Client: The target is an RGS domain-containing protein from Rhabditomorpha.

Target sequence: MVHYRPSYEIVYGWSQSFDNLMKNRIGQKYFAEFLKGEYSDENILFWQACEELKREKNSEKIEEKARIIYEDFISILSPKEVSLDSRVREIVNSNMSRPSASTFDEAQNQIYTLMQRDSYPRFLASTLYKNMIGNHGMLEEV

Starting minibinder: GKEEIIEIIEKAIEFLEKKLFKAQRHYDYAKRQGSPDADEVEEKIERLKILIYILEIILKALQ

Backbone model:
């Protein structure tokens, strides 16, 4: 496993938009760590699972993955249930009769917006992010 | 047995308390956004509180 620190410009770019953070694999890793400390990392895990579903081409695998995503993140019985408005939950439930790669698009967008408007500002203010921006170009020890 | 039932109830309370924590956070966010869903989340919060209270009564009765 290779450990390295992203450049100052990359880390600074995370503060310029949530899109920059979420497009970067290392950025997602650090944001997930922050969310874990707030007991809300199911939000990024759900978002990532939805991204993986969108890349799936096999209809049987799409249906299987969609049912796993539903069980893990949508079901009220799940400890990793994401918080959805009732309208969006109804859309997801309706889509489950014939799951597709887009089954969770509305829910994924709601959770993305939630993270962008609520968690992301706190991440930028966190000691985690501030330590990263304050440290330049050094490799992390394993 | 009675001990197994107590453990199930304790785990159910822990589960519901985590749900309550997340619902309270959701309410705060929905309220800041002016979302009409804030009222529905508030109702969910009240239902969770009632469920936890009932389970605590049952747990006390078993002990």
């Amino acid at each position: 496993m290779v450990h390295y620190r992203p450049s100052y410009e990359i880390v600074y770019g995370w503060s310029q938009s949530f899109d920059n953070l979420m497009k970067n694999r290392i950025g997602q890793k650090y944001f997930a760590e922050f969310l874990k400390g707030e007991y809300s990392d199911e939000n990024i895990l759900f978002w990532q699972a939805c991204e993986e579903l969108k890349r799936e081409k096999n209809s049987e695998k799409i249906e299987e993955k969609a049912r796993i995503i539903y069980e893990d993140f949508i079901s009220i019985l799940s400890p990793k249930e994401v918080s959805l408005d009732s309208r969006v939950r109804e859309i997801v439930n309706s889509n489950m009769s014939r799951p597709s790669a887009s089954t969770f698009d509305e829910a994924q967008n709601q959770i993305y917006t939630l993270m962008q408007r609520d968690s992301y500002p706190r991440f930028l203010a966190s000691t985690l992010y501030k330590n990263m921006i304050g440290n330049h170009g050094m490799l992390e020890e394993v | 047995g009675k001990e197994e039932i107590i453990e199930i109830i304790e785990k159910a309370i822990e589960f519901l308390e985590k749900k309550l924590f997340k619902a309270q956070r959701h309410y705060d966010y929905a309220k800041r956004q002016g979302s009409p869903d804030a009222d529905e989340v508030e109702e969910k919060i009240e239902r969770l509180k009632i469920l936890i209270y009932i389970l605590e009564i049952i747990l006390k009765a078993l002990q």

Consultant: All structures and binding effects here are model predictions, so experiments might show something different.

Client: What would you expect if K22N and E40M were applied to the binder?

Consultant: Expect much weaker binding, likely. In the binder's first helix, K22 forms a salt bridge with target E42 and a hydrogen bond to the backbone of target P79. In its second helix, E40 hydrogen-bonds to target S86. The variant has no reliable placement. Losing those polar links could explain that, but neither substitution can be blamed alone.

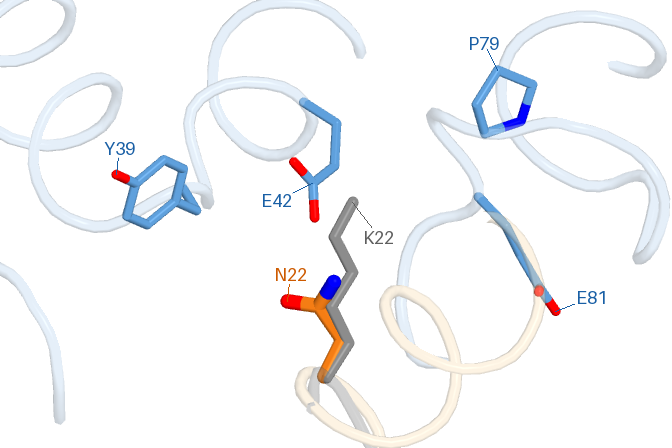
K22N is overlaid on the earlier pose near target Y39, E42, P79 and E81, with the old side chain gray, the new one orange and target residues blue. Dashes in these pictures mark polar contacts in a single prediction; the text goes by what most predictions agree on, which may be fewer bonds.

Client: How should Y29D with E40H rank against the running best, still the starting design?

Consultant: Far below it in predicted binding. Binder Y29 rests against target L114 and D118. Aspartate removes the ring and would bring negative charge near D118, a plausible penalty. However, E40H also changes the partner of target S86, and no dependable pose emerges.

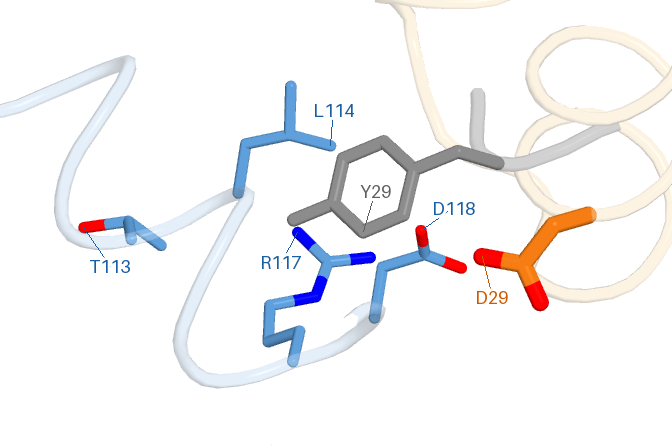
Y29D is shown with target T113, L114, R117 and D118.

Client: Characterise the binding outcome of R47M.

Consultant: Essentially unchanged binding is predicted. Neither arginine nor methionine keeps a lasting contact with the target from this second-helix position, so its charge seems to matter little. R47 stays.

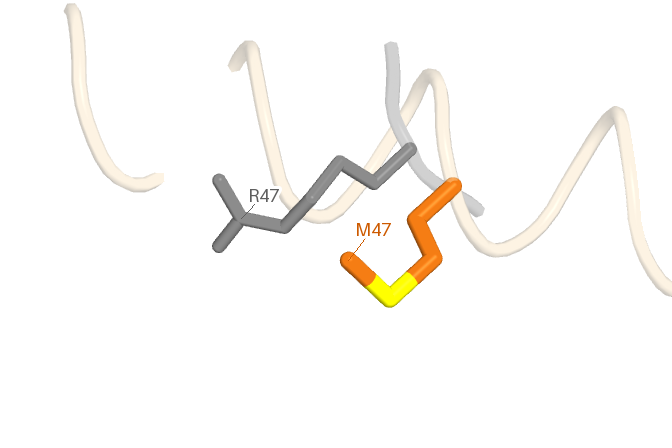
R47M is shown with no target residue close enough to draw.

Client: Is binding lower or higher after D28P?

Consultant: Much lower, by prediction. Binder D28 has no persistent target contact, yet the variant finds no convincing pose. Proline lacks the backbone hydrogen a helix needs, so it probably distorts the first helix right beside binder Y29.

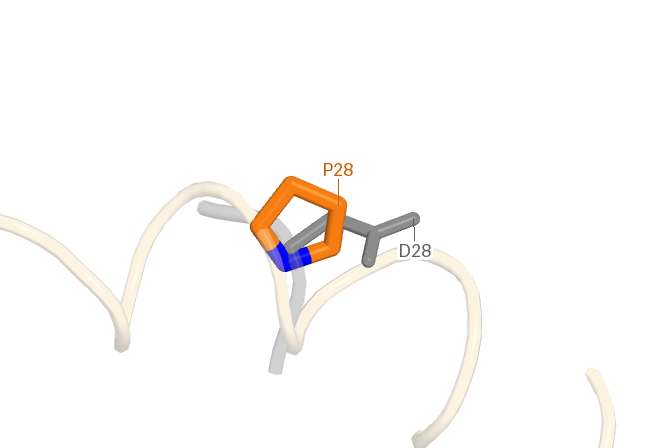
D28P is overlaid on the earlier pose, with no target residue near enough to draw.

Client: Evaluate the effect of R32N and E40D on affinity.

Consultant: Predicted affinity decreases sharply. Binder R32 forms a salt bridge with target D118, despite lying near the positive target R122. Neutral asparagine cannot keep that bridge, and the shorter D40 may not reach target S86. Either could contribute, but the variant's placement is too uncertain to tell.

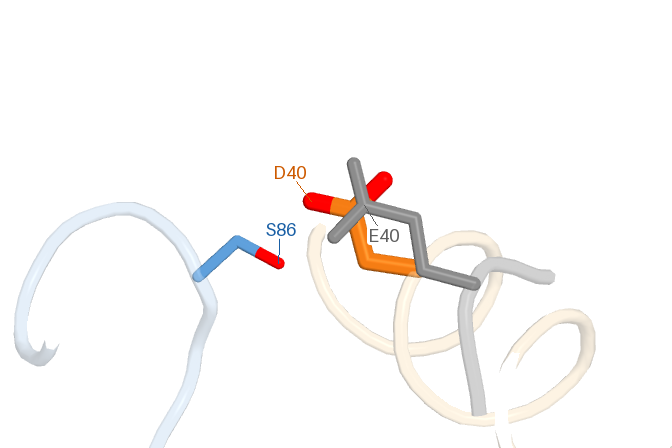
E40D is shown with target S86.

Client: If D37N and E40Y were made, would binding suffer?

Consultant: Yes, modelled binding suffers, and the pose shifts. Binder residue 37, in the second helix, leaves target D85 and S86 to lie against target L114. Residue 40 trades its hydrogen bond for packing against target S83 and Q110. The bulky tyrosine may drive the shift, though this round does not isolate it.

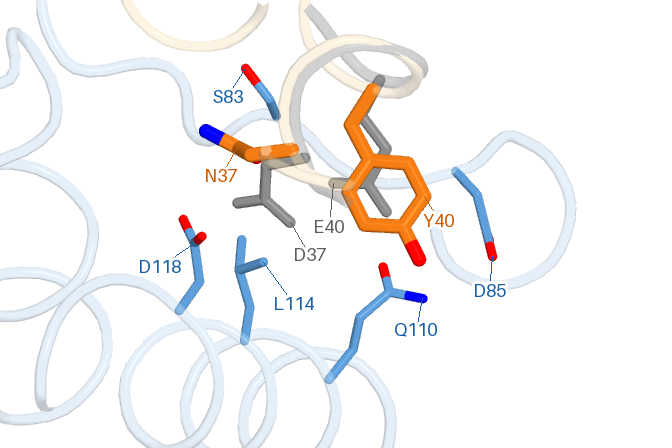
D37N and E40Y are shown with the old binder overlaid on the new pose, near target S83, D85, Q110, L114 and D118.

Client: What would you expect from K19N with K22R?

Consultant: Expect far weaker binding, with no trustworthy pose. Binder K19 hydrogen-bonds to the backbone of target I76 and S78 and pairs with target E81, all in a loop. Asparagine lacks lysine's reach and charge. Arginine keeps the charge at position 22, but its broader tip may fit poorly. Their separate effects remain unknown.

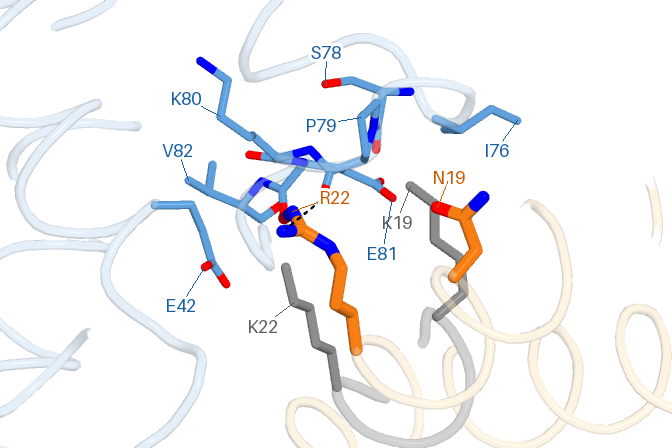
K19N and K22R are shown with target E42, I76, S78, P79, K80, E81 and V82.

Client: How should D37N alone rank against the running best?

Consultant: About level in predicted binding. Asparagine replaces a like-charge approach to target D85 with a hydrogen bond, but loses the bond to the backbone of target S86. These may cancel, which suggests the earlier D37N and E40Y loss depends on the tyrosine. The starting design stays.

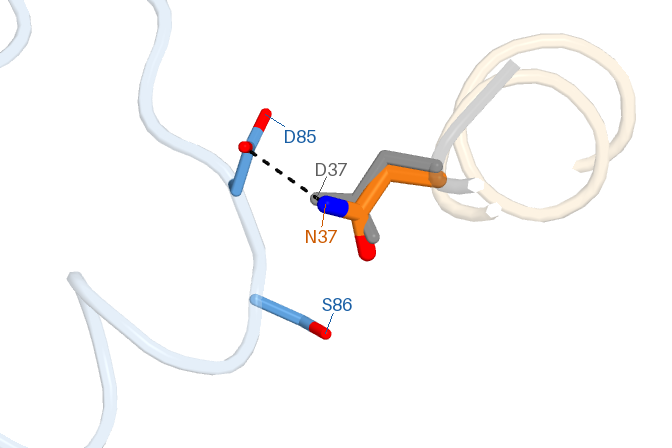
D37N is shown with target D85 and S86.

Client: Characterise the binding outcome of H26Y.

Consultant: Improved binding is predicted, making this the running best. Both rings sit against target S83 from the first helix, and the larger tyrosine may cover that surface better. The contacts do not really explain the gain: binder R25 now approaches the like-charged target R122, and binder D37 loses its backbone bond to target S86.

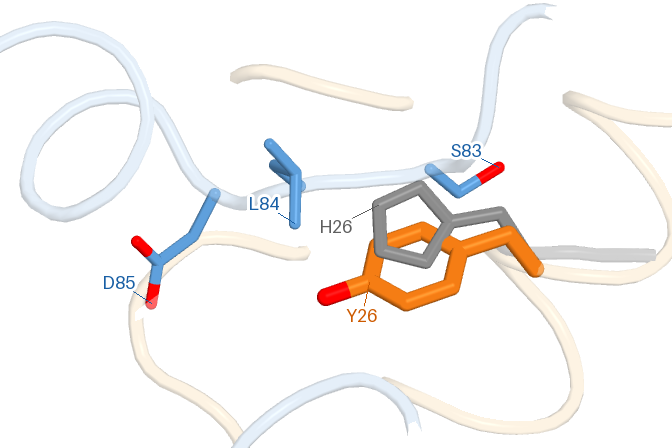
H26Y is shown with target S83, L84 and D85.

Client: Is binding lower or higher after K44R?

Consultant: Neither; it is predicted to be essentially the same. Binder K44, in the second helix, only grazes target E81, whereas arginine forms a salt bridge with it. Exposed charge pairs often gain little over contact with water, which may apply here. K44 stays.

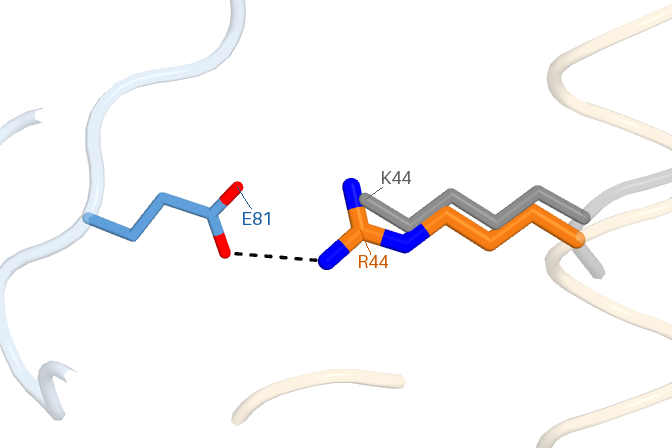
K44R is shown with target E81.

Client: Evaluate the effect of F15L with K44R on affinity.

Consultant: Computed affinity decreases. Binder F15, in the first helix, lies against target L77 and P79, while leucine reaches only P79. Binder R44 again pairs with target E81. Since K44R alone is neutral, the lost hydrophobic contact is the likely cause.

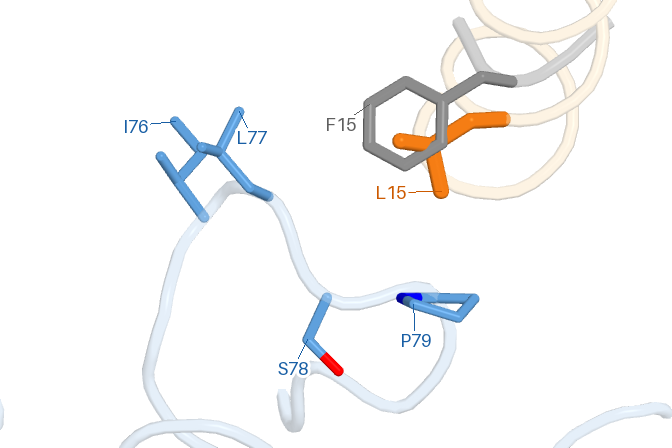
F15L is shown with target I76, L77, S78 and P79.

Client: If K22Y were made, would binding suffer?

Consultant: Yes, predicted binding suffers severely, and the binder cannot be placed with confidence. Tyrosine cannot replace lysine's salt bridge to target E42, and its ring may not suit the backbone bond to target P79. With the earlier asparagine and arginine variants, this suggests a preference for lysine, although only this round isolates the position.

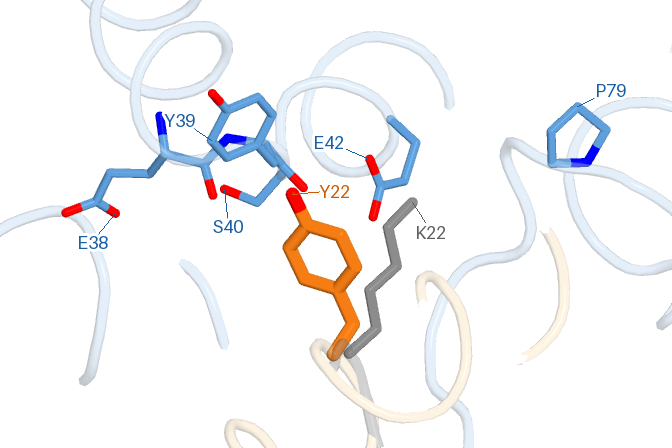
K22Y is overlaid on the earlier pose near target E38, Y39, S40, E42 and P79.

Client: What would you expect from L16F?

Consultant: Expect roughly unchanged binding. Neither side chain engages the target consistently from this first-helix position. Binder R25 gains a hydrogen bond to the backbone of target Y39, without evident benefit, and the substitution is not kept in this round.

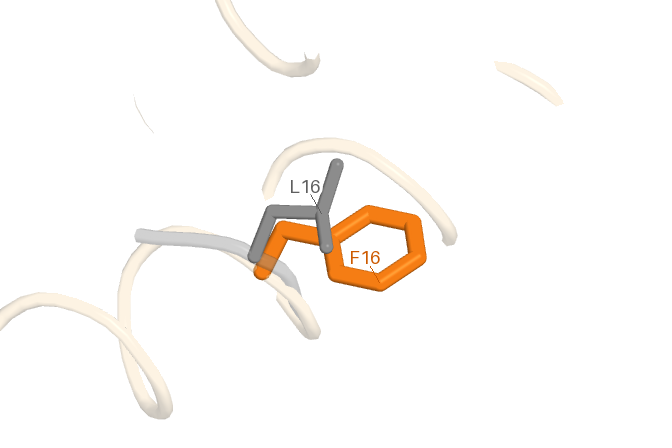
L16F is shown with no target residue close enough to draw.

Client: How should Q33E with E40N rank against the running best?

Consultant: Above it in predicted binding, so both carry forward. Binder Q33's hydrogen bond to target R117 becomes a salt bridge, while binder N40 keeps the bond to target S86 and sheds a negative charge. Elsewhere, binder Y26 bonds to target D85, binder D37 regains the backbone of target S86, and binder R25 bonds to the backbone of target Y39 and leaves target R122. Better charge matching is plausible, but the credit cannot be divided.

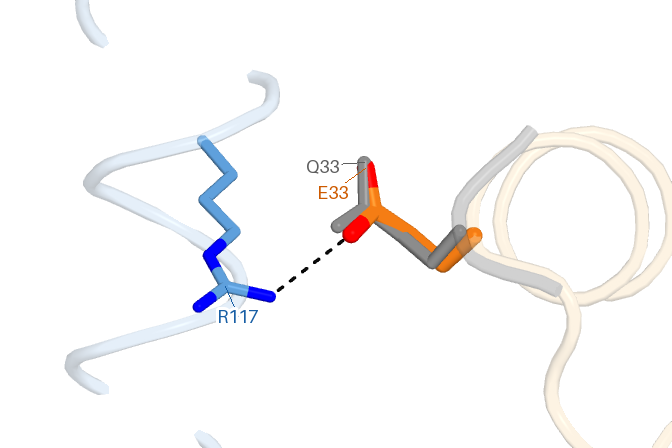
Q33E is shown with target R117.

Client: Characterise the binding outcome of F15L on its own.

Consultant: Impaired binding is predicted, so F15 stays. Leucine again touches target P79 but misses L77, and new packing between binder Y26 and target L114 does not make up for it. The larger aromatic side chain seems better able to span this loop.

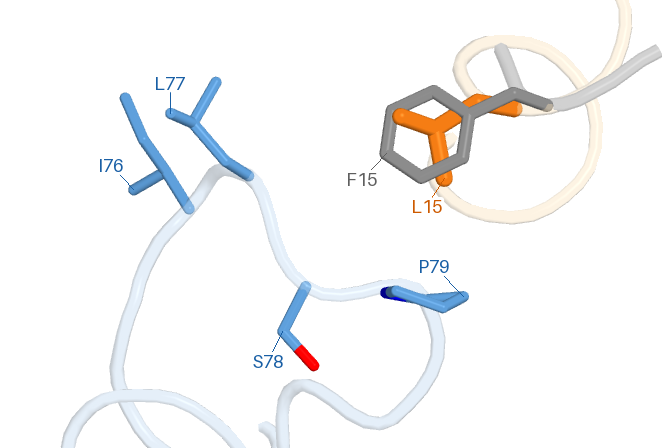
F15L is shown beside target I76, L77, S78 and P79.

Client: Is binding lower or higher after L16F and K18F?

Consultant: Higher, by prediction, and both join the running best. Binder K18 has no stable target contact, whereas F18 settles against the aromatic target Y39. Binder F16 remains unengaged and is neutral when tried alone earlier, so K18F probably supplies the gain. Binder K22 also switches its backbone bond from target P79 to Y39, and binder Y26 adds a hydrogen bond to target Q110.

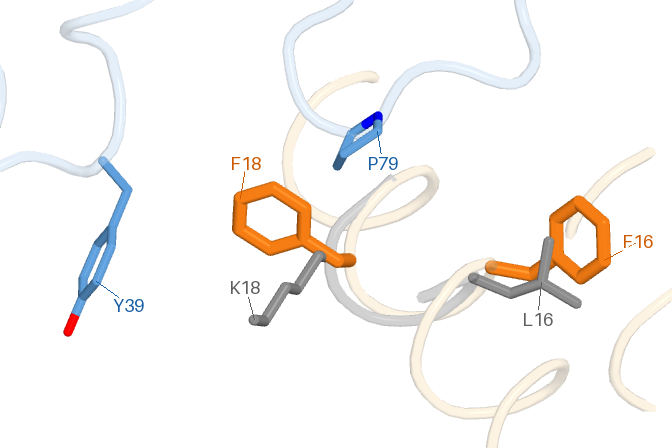
K18F and L16F are shown with target Y39 and P79.

Client: Evaluate the effect of F15L with N40E on affinity.

Consultant: Modelled affinity decreases. Binder F15 now covers target L77, S78 and P79, and leucine retains only P79. Binder E40 still bonds to target S86, but binder D37 no longer does. Binder Y26 exchanges its bonds to target D85 and Q110 for packing on target L114. F15L already hurts alone, so the part played by N40E is unclear.

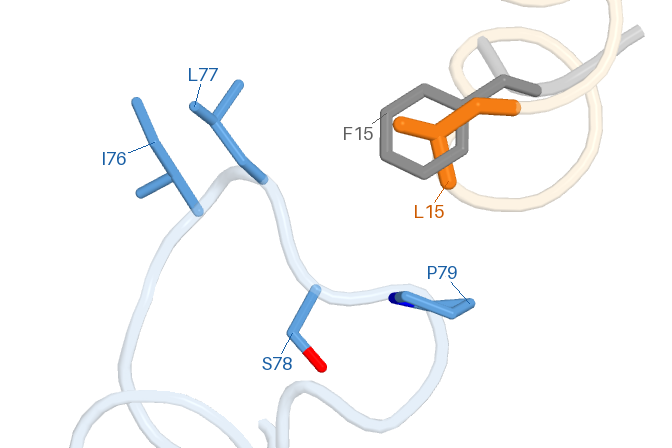
F15L is shown near target I76, L77, S78 and P79.

Client: If I9T were made, would binding suffer?

Consultant: No, it is predicted to hold steady. Neither isoleucine nor the more polar threonine maintains a target contact from this early part of the first helix. I9 stays.

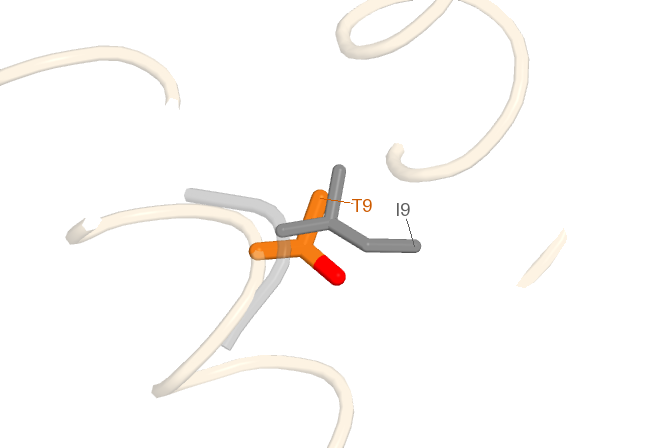
I9T is shown with no target residue near enough to draw.

Client: Which design is best overall?

Consultant: The one carrying L16F, K18F, H26Y, Q33E and E40N. Its predicted binding is far better than the starting design's, and its interface is modelled with confidence.

Final sequence: GKEEIIEIIEKAIEFFEFKLFKAQRYYDYAKREGSPDADNVEEKIERLKILIYILEIILKALQ

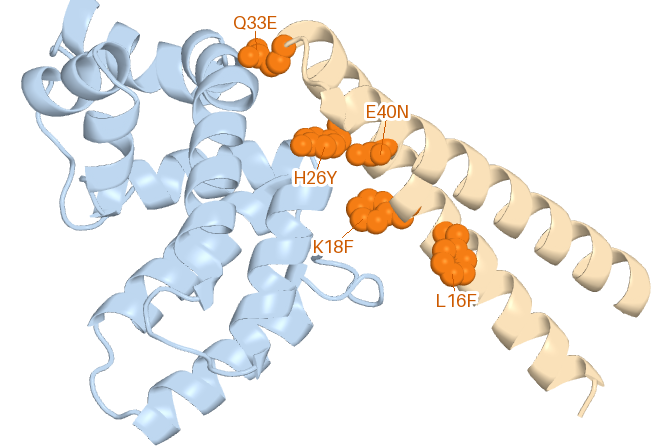
The final complex is shown with the target pale blue, the binder pale orange and side chains that differ from the start as orange spheres.

Client: What does this target want from a binder?

Consultant: The predictions favor an intact first helix that combines aromatic packing with matched charges. The binder's rings are F15 against the target's L77 to P79 loop, F18 against target Y39, Y26 against target S83 with hydrogen bonds to D85 and Q110, and Y29 against target L114 and D118.

Around them, the favored design places positive K19, K22 and R32 opposite target E81, E42 and D118 respectively, and negative E33 opposite target R117. The second helix adds hydrogen bonds from D37 and N40 to target S86, and a salt bridge from K44 to target E81. Support is most direct for binder F15, K22 and Y26, since positions 19, 29, 32, 33 and 40 change only in pairs.

The predictions argue against proline within the contact helix, shrinking F15 to leucine, or replacing K22. They also give little reward for changing binder positions 9, 16 and 47, which lack a lasting hold on the target.